# Fitting an antibody to a Pseudomonas DUF3077 protein

A protein surface that mixes charged and hydrophobic side chains poses a double problem. A binder must cover the nonpolar groups while giving any charge it buries a partner to replace the surrounding water. The target here, a DUF3077 domain-containing protein from Pseudomonas, presents such a surface, built largely from helices.

Target sequence: MSKSRRDRFAYLLPSDTPPKTAKLLAKVYMDIQLIGLQPTISMAGTQHSMTLGYVTAMHDAGLIDAETWRGLLDDIVAASEARKRADCA

The binder is an antibody Fv, comprising the variable domains of a heavy chain (HC) and a light chain (LC).

Starting sequences: VH: QVQLVQSGAEVKKPGASVKVSCKAFGYNVTRYAIHWVRQAPGQGLEWVGWIEFKNGKTNYAQKFQGRVTMTRDTSISTAYMELSRLRSDDTAVYYCARVRTFPRFGWAFAYWGQGTMVTVSS VL: DIQMTQSPSSVSASVGDRVTIACRASQSVEFALNWYQQRPGKAPQLLIYAANFLHSGVPSRFSGSGSGTDFTLTINSLQPEDFATYYCQQSYDEPTTFGGGTKLEIK

A model of the two together, with the target as the first chain:
Amino acid sequence: MSKSRRDRFAYLLPSDTPPKTAKLLAKVYMDIQLIGLQPTISMAGTQHSMTLGYVTAMHDAGLIDAETWRGLLDDIVAASEARKRADCA
Amino acid sequence: QVQLVQSGAEVKKPGASVKVSCKAFGYNVTRYAIHWVRQAPGQGLEWVGWIEFKNGKTNYAQKFQGRVTMTRDTSISTAYMELSRLRSDDTAVYYCARVRTFPRFGWAFAYWGQGTMVTVSS
Amino acid sequence: DIQMTQSPSSVSASVGDRVTIACRASQSVEFALNWYQQRPGKAPQLLIYAANFLHSGVPSRFSGSGSGTDFTLTINSLQPEDFATYYCQQSYDEPTTFGGGTKLEIK
Repeated sequence: MSKSRRDRFAYLLPSDTPPKTAKLLAKVYMDIQLIGLQPTISMAGTQHSMTLGYVTAMHDAGLIDAETWRGLLDDIVAASEARKRADCA
Repeated sequence: QVQLVQSGAEVKKPGASVKVSCKAFGYNVTRYAIHWVRQAPGQGLEWVGWIEFKNGKTNYAQKFQGRVTMTRDTSISTAYMELSRLRSDDTAVYYCARVRTFPRFGWAFAYWGQGTMVTVSS
Repeated sequence: DIQMTQSPSSVSASVGDRVTIACRASQSVEFALNWYQQRPGKAPQLLIYAANFLHSGVPSRFSGSGSGTDFTLTINSLQPEDFATYYCQQSYDEPTTFGGGTKLEIK
């Protein structure tokens, strides 16, 4: 019984997430999706590295805790592995 | 290291109630809900509902509305699920579960309790 | 509620085989599709989330594909420890719902 897909995704963030942090996290998820959309593995690797740097900077700046940062690292790795498998299919 | 530890097996008669506990270790419990999922013998998985530690907010599957009550005690990192007016078809293993870290992609249950067998027999 | 249909309900295979398990949603769940492995007497274990993201620690012989309504779990080169029951789950909308399971048995 969700009201919309956007409402559902916003629901998944902790309710006390600062609005500025939530906006940055929305960008991070777009960037993770972009890893899978790259036309080559080389370009996916570049997007992986840029996204990794971005989330690490967020963590170093205190915007996300270590647990959240580690989860995002897992998502970045998973997206890159899925992109590599698409070429081997 | 995230761990969920559940209370022991229960045997109940029809019409009774059961209360299963789930103690959480290794993470900040106020950041996540505890979900409950059951599995009747030889059957698939069925979502029961969730409770948030932070505010006690609950959401129950329609099938269980009016019979299930979820509570928590943040001071001991423990969530509870109570099911009332038990029937024989409530016989199942009841699992507590937590989503993976930062669940932007939906409720993927990365952490599970060991399960609590609830047997309802006359 | 979104209904999840798995096929086949069981499959017999040998070590080294490639096995494919299908999952269909009654309406689009986009990429919000997860896969679990459950060994007898144990809790389910997450294999794949977001249709094709491999959960940490899961062997690379497991892969997921699909989007929308039609999804596939593939196990390349089956190992003895892979004989278990597999469940899909949509995490797109409330209530989250599971497929009926596919039991993978040794031939």

Numbering runs sequentially along each chain and follows no antibody convention. Binder residues carry the label HC or LC, and unlabelled residues belong to the target. Each variant is compared with the parent sequence, the best design up to that point. All structures and changes in binding come from computation, not experiment.

## The heavy-chain loops and their light-chain neighbours

HC Y32V, in CDR-H1, is predicted to impair binding. A small branched side chain replaces a phenol ring, but neither the starting design nor the variant has a reliable placement on the target, so contacts cannot explain the result.

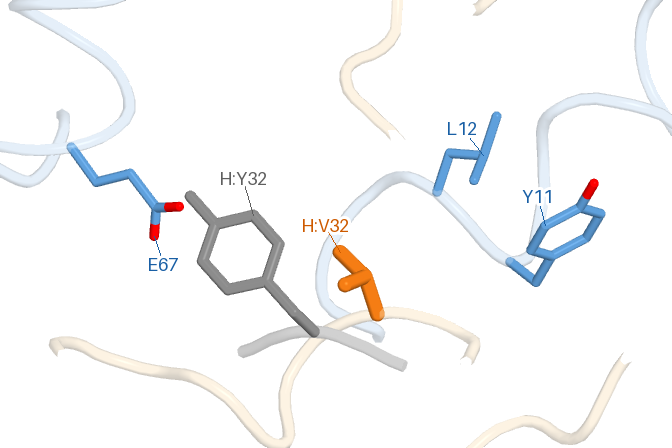
HC Y32V is shown with Tyr11, Leu12 and Glu67, with the old side chain gray, the new one orange and target residues blue. In every panel, a dashed line is a polar contact in that particular model; the discussion ignores those that don't recur across predictions.

With HC F105R, in CDR-H3, predicted affinity falls. The replacement trades an aromatic ring for a flexible cation, and the binding geometry remains uncertain.

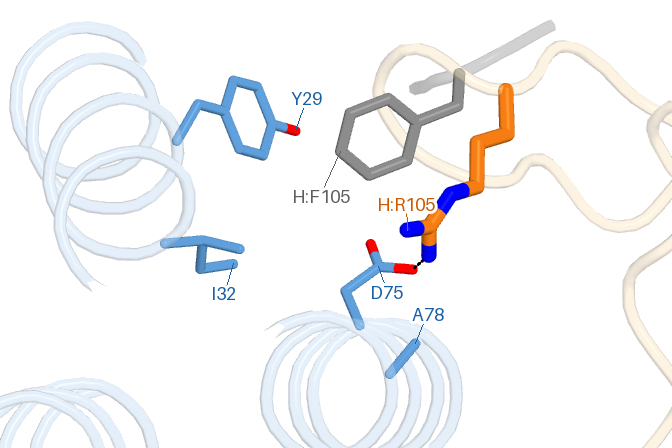
HC F105R is shown with target Tyr29, Ile32, Asp75 and Ala78.

The neighbouring replacement HC R104G is predicted to be damaging. Glycine removes a charge and may loosen the loop, although there is no dependable complex against which to check that idea.

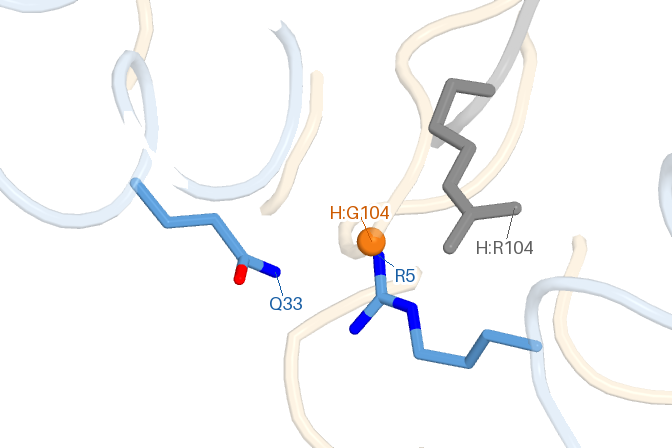
HC R104G appears with target Arg5 and Gln33, with the old binder laid onto the new pose.

The variant HC G106Y + LC E30W + LC D93T is predicted to bind worse. It adds aromatic bulk and removes acidic groups without establishing a clear orientation, and the individual effects cannot be separated.

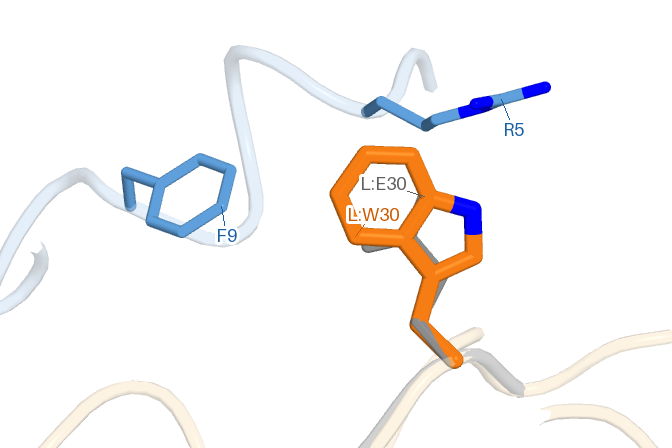
LC E30W appears with target Arg5 and Phe9, with the old binder laid onto the new pose.

## The surface around Arg5 and Asp75

LC A32E, in CDR-L1, is predicted to improve binding. The antibody now adopts a defined position, in which LC Glu32 forms a salt bridge with Arg5. Alanine's methyl group cannot pair with a charge, so the new carboxylate plausibly anchors the light chain to this helix. The variant becomes the parent sequence.

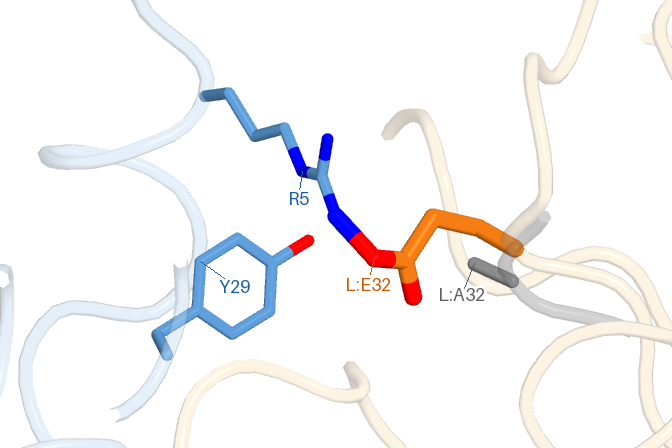
LC A32E is shown with target Arg5 and Tyr29.

HC H35F + HC R100K + LC E32D leaves predicted binding about the same. LC Asp32 preserves the salt bridge to Arg5, while HC Lys100 preserves the arginine's bridge to Asp75 and also lies against Tyr29. HC Phe35 reaches Leu12, where histidine had no consistent contact. As the antibody shifts, HC Phe102 moves from Leu13 to Tyr29 and HC Arg31 loses its hydrogen bond to Thr68. Conserving the charge pairs may explain the tolerance, but the parent sequence stays unchanged.

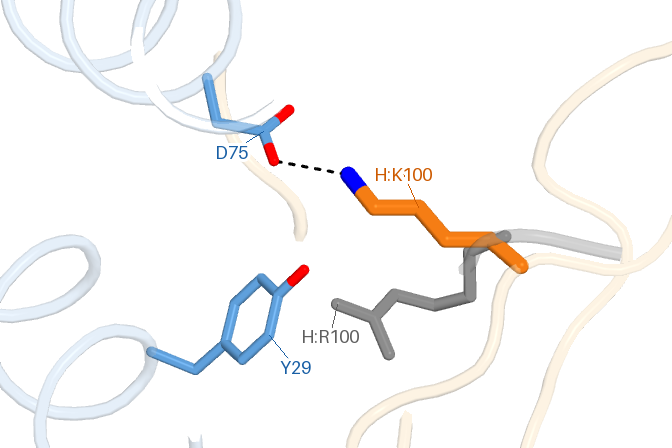
HC R100K appears with target Tyr29 and Asp75, with the old binder laid onto the new pose.

LC F53M, in CDR-L2, is predicted to be tolerated, with no clear gain. Phenylalanine covers Ile32, Ala78 and Ala79, whereas methionine retains only the alanines. Elsewhere, HC Glu52 and HC Asn55 gain hydrogen bonds to Ser15, perhaps offsetting the loss. The parent sequence keeps phenylalanine.

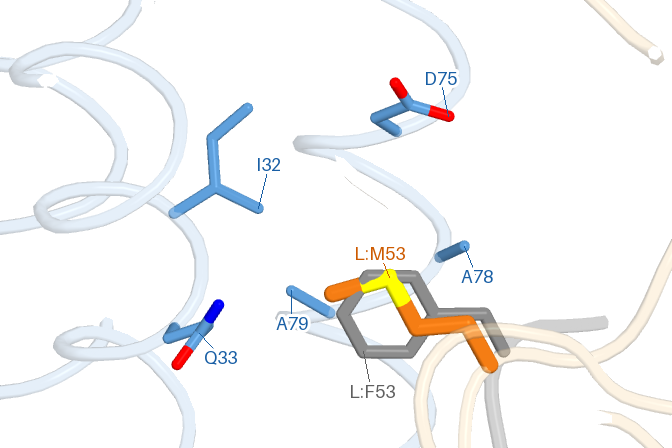
LC F53M is shown with target Ile32, Ala78 and Ala79.

## The rim near Tyr11 and the light-chain flank

Predicted binding is stronger with HC A33P + HC E52K. The old alanine grazes Tyr11 and the glutamate rests against it, yet neither new residue makes a lasting target contact. The antibody repositions: HC Tyr32 moves from Glu67 to Pro14, HC Arg100 settles against Gly71, and HC Thr101 hydrogen-bonds to the Leu12 backbone. The benefit therefore seems indirect, and both replacements are carried forward.

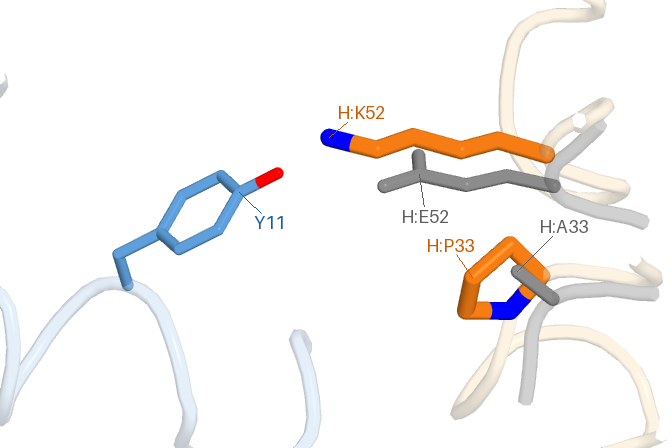
HC A33P + HC E52K is shown with target Tyr11.

LC E30W + LC Y49H + LC Y92W is predicted to be severely damaging. In the parent sequence, LC Glu30 has no stable contact and LC Tyr92 only brushes Arg5 and Arg8, but the framework residue LC Tyr49 both lies against Asp75 and hydrogen-bonds to it. The shorter histidine may miss that carboxylate, or the tryptophans may crowd the interface. The variant cannot be placed reliably, which leaves the cause open.

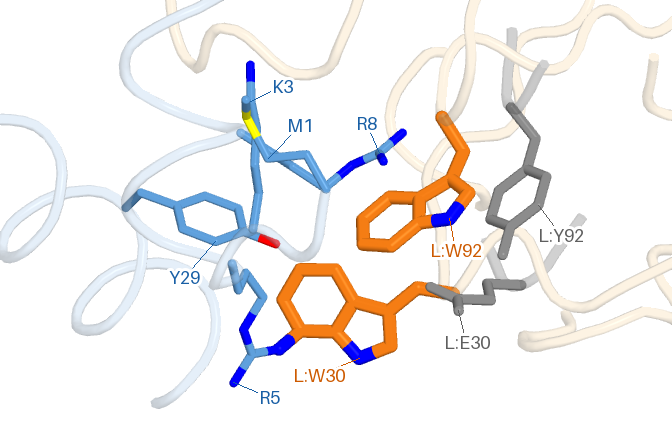
LC E30W + LC Y92W is shown with target Met1, Lys3, Arg5, Arg8 and Tyr29.

## CDR-H3 and its surroundings

Predicted affinity falls sharply with HC R100L + LC L54W + LC D93G, and the complex loses its defined geometry. Beforehand, HC Arg100 forms a salt bridge with Asp75 and a hydrogen bond to the Gly71 backbone, neither of which a leucine side chain can supply. LC Leu54 merely skims Ala78 and Arg85, and LC Asp93 has no regular partner. Losing the arginine is thus a plausible cause, though it is not tested alone.

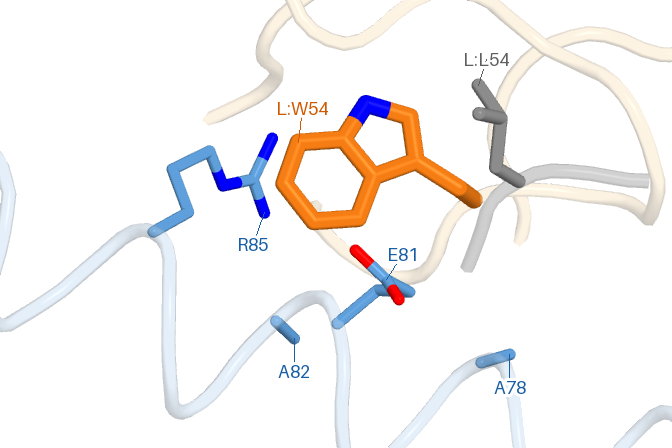
LC L54W is shown with target Ala78, Glu81, Ala82 and Arg85.

HC T101M + HC P103L is predicted to bind much worse. Methionine contacts Phe9 and Leu12, and its backbone hydrogen-bonds to Tyr29, but threonine's bond to the Leu12 backbone disappears. HC Pro103 nestles among Phe9, Leu12, Leu13 and Tyr29, whereas leucine meets Leu25 and Tyr29. Larger hydrophobic side chains apparently do not make up for the altered fit.

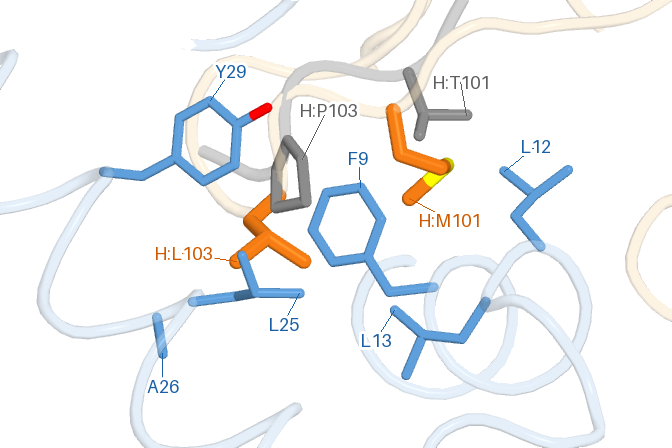
HC T101M + HC P103L is shown with target Phe9, Leu12, Leu13, Leu25 and Tyr29.

For HC R100T + HC P103I, predicted binding is far weaker. Threonine loses the arginine's hold on Asp75 and Gly71, and isoleucine makes only glancing contact with Leu12, Tyr29 and Asp75. The antibody shifts, taking HC Thr101 from Leu12 to Thr68. Both the missing charge and the loss of proline's compact, constraining ring could contribute.

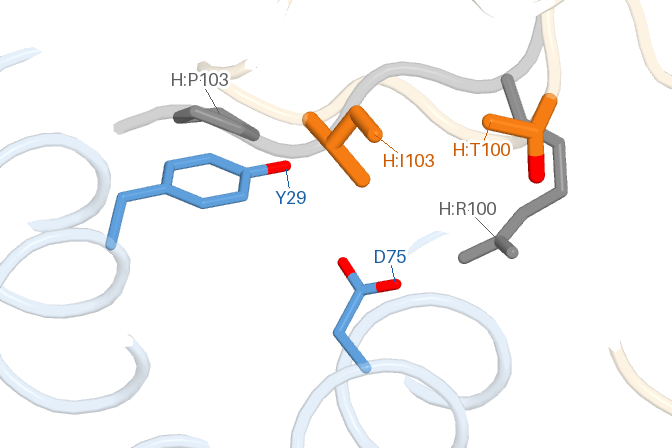
HC R100T + HC P103I appears with target Tyr29 and Asp75, with the old binder laid onto the new pose.

HC F105R + LC L54I is predicted to impair binding greatly, and no trustworthy placement remains. In the parent sequence, HC Phe105 lies against Tyr29, Ile32 and Gln33, an uncharged patch that offers arginine no counter-ion. The light-chain replacement is conservative and peripheral, so suspicion falls on HC F105R, which is also unfavourable alone in the starting design.

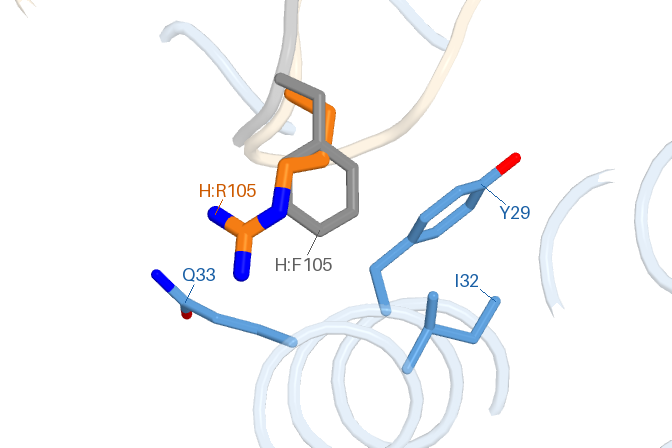
HC F105R appears with target Tyr29, Ile32 and Gln33, with the variant laid onto the earlier design's pose.

HC F102P is predicted to be advantageous. Phenylalanine rests against the charged Asp75, whereas proline fits among Phe9, Tyr29, Gly71 and Leu72. These largely nonpolar surroundings probably suit its small ring, and consecutive prolines may stiffen the loop. HC Thr101 exchanges Leu12 for Glu67, and the LC Ser91 backbone gains a hydrogen bond to Arg8. This variant becomes the parent sequence.

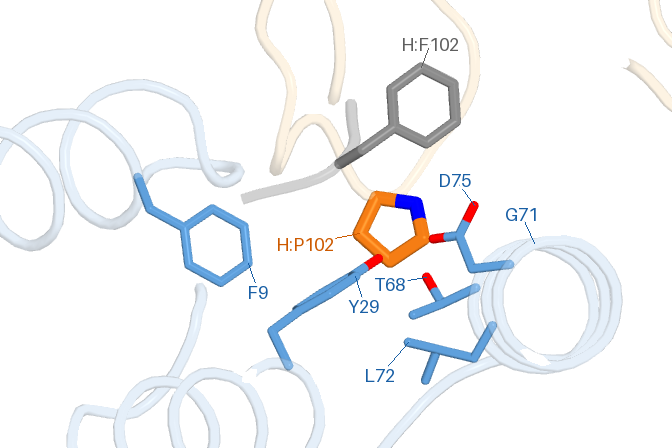
HC F102P appears with target Phe9, Tyr29, Gly71, Leu72 and Asp75, with the old binder laid onto the new pose.

## The edges at Arg5 and Glu67

With HC Y111F + LC Y92G, predicted affinity falls. Either ring at HC position 111 makes only marginal contact with Glu67. Glycine, however, gives up the packing of LC Tyr92 against Arg5 and just grazes Arg8. The salt bridge from LC Glu32 to Arg5 also disappears, as does the contact between HC Pro103 and Leu13. LC Tyr92 may therefore help hold Arg5 in place for pairing. Neither replacement is kept.

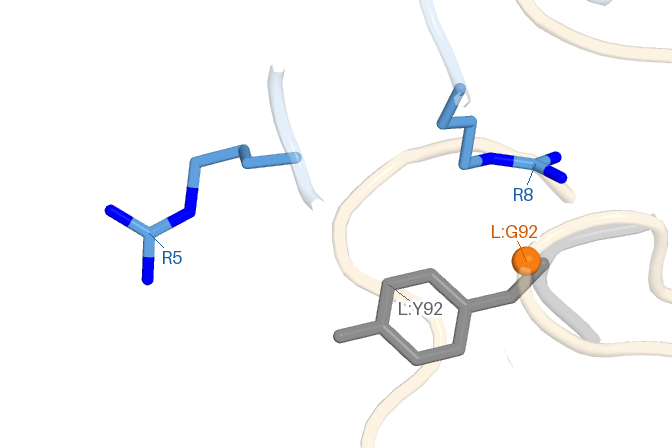
LC Y92G is shown with target Arg5 and Arg8.

HC K54D + HC V99H + HC T101H is predicted to bind far better. Where HC Thr101 contacts only Glu67, histidine spans Pro14, Glu67 and Thr68 and hydrogen-bonds to Thr68. Its flat, polar ring seems well matched to this mixed surface. Glu67 also gains a salt bridge from HC Arg31, along with packing and a hydrogen bond from HC Tyr32. HC Asp54 keeps the lysine's hydrogen bond to Ser15, and HC position 99 has no persistent target contact before or after. HC His101 offers the most visible explanation, but the gain belongs to the combination, which is retained whole.

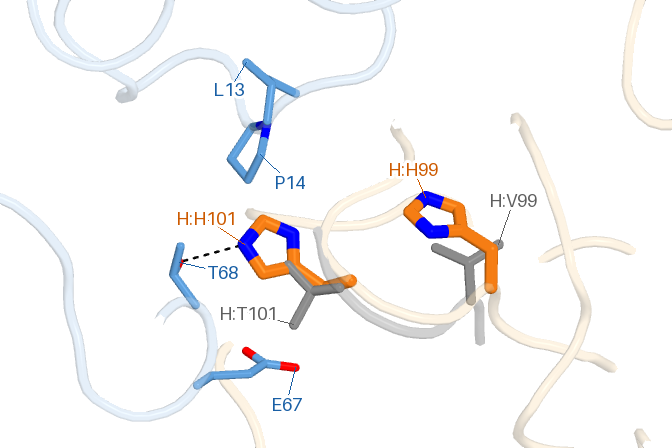
HC V99H + HC T101H is shown with target Leu13, Pro14, Glu67 and Thr68.

## The assembled interface

The best design overall carries HC A33P + HC E52K + HC K54D + HC V99H + HC T101H + HC F102P + LC A32E. Its predicted binding is far stronger than that of the starting design, and its interface is modelled with confidence.

Final sequences: VH: QVQLVQSGAEVKKPGASVKVSCKAFGYNVTRYPIHWVRQAPGQGLEWVGWIKFDNGKTNYAQKFQGRVTMTRDTSISTAYMELSRLRSDDTAVYYCARHRHPPRFGWAFAYWGQGTMVTVSS VL: DIQMTQSPSSVSASVGDRVTIACRASQSVEFELNWYQQRPGKAPQLLIYAANFLHSGVPSRFSGSGSGTDFTLTINSLQPEDFATYYCQQSYDEPTTFGGGTKLEIK

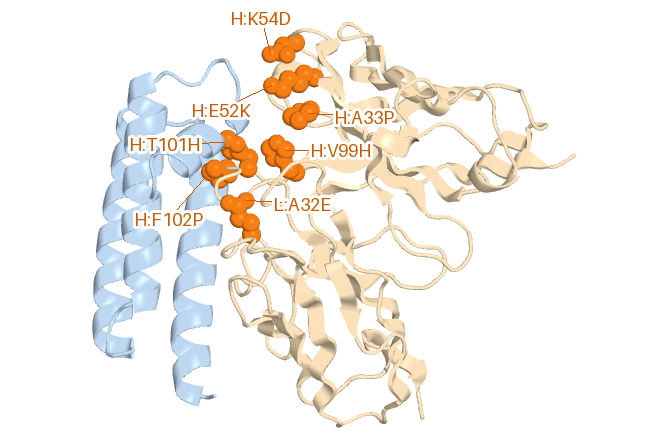
The whole final complex is shown with the target pale blue, the binder pale orange and side chains that differ from the start as orange spheres.

At the centre of the site, the predictions favor compact rings: HC Pro102 and HC Pro103 together cover Phe9, Leu12, Leu13, Tyr29 and Leu72. Aromatic side chains flank them, with HC Phe105 on Tyr29 and HC Trp107 on Leu12. LC position 53 accepts either phenylalanine or methionine over Ala78 and Ala79.

Around this core, the favored side chains complement the target's charges. An acid at LC position 32 meets Arg5 and, in the final design, Arg8, with LC Tyr92 alongside. A base at HC position 100 pairs with Asp75, supported by LC Tyr49. HC Arg31, HC Tyr32, HC Arg98 and HC His101 supply positive charge and polar rings around Glu67 and Thr68.

The predictions argue against arginine at HC position 105. They also disfavor uncharged residues at HC position 100, branched side chains in place of HC Pro103, and replacement of LC Tyr49 or LC Tyr92, although that evidence comes from combined replacements. Overall, they favor a close-fitting nonpolar core with matched charges at its edges over added hydrophobic bulk.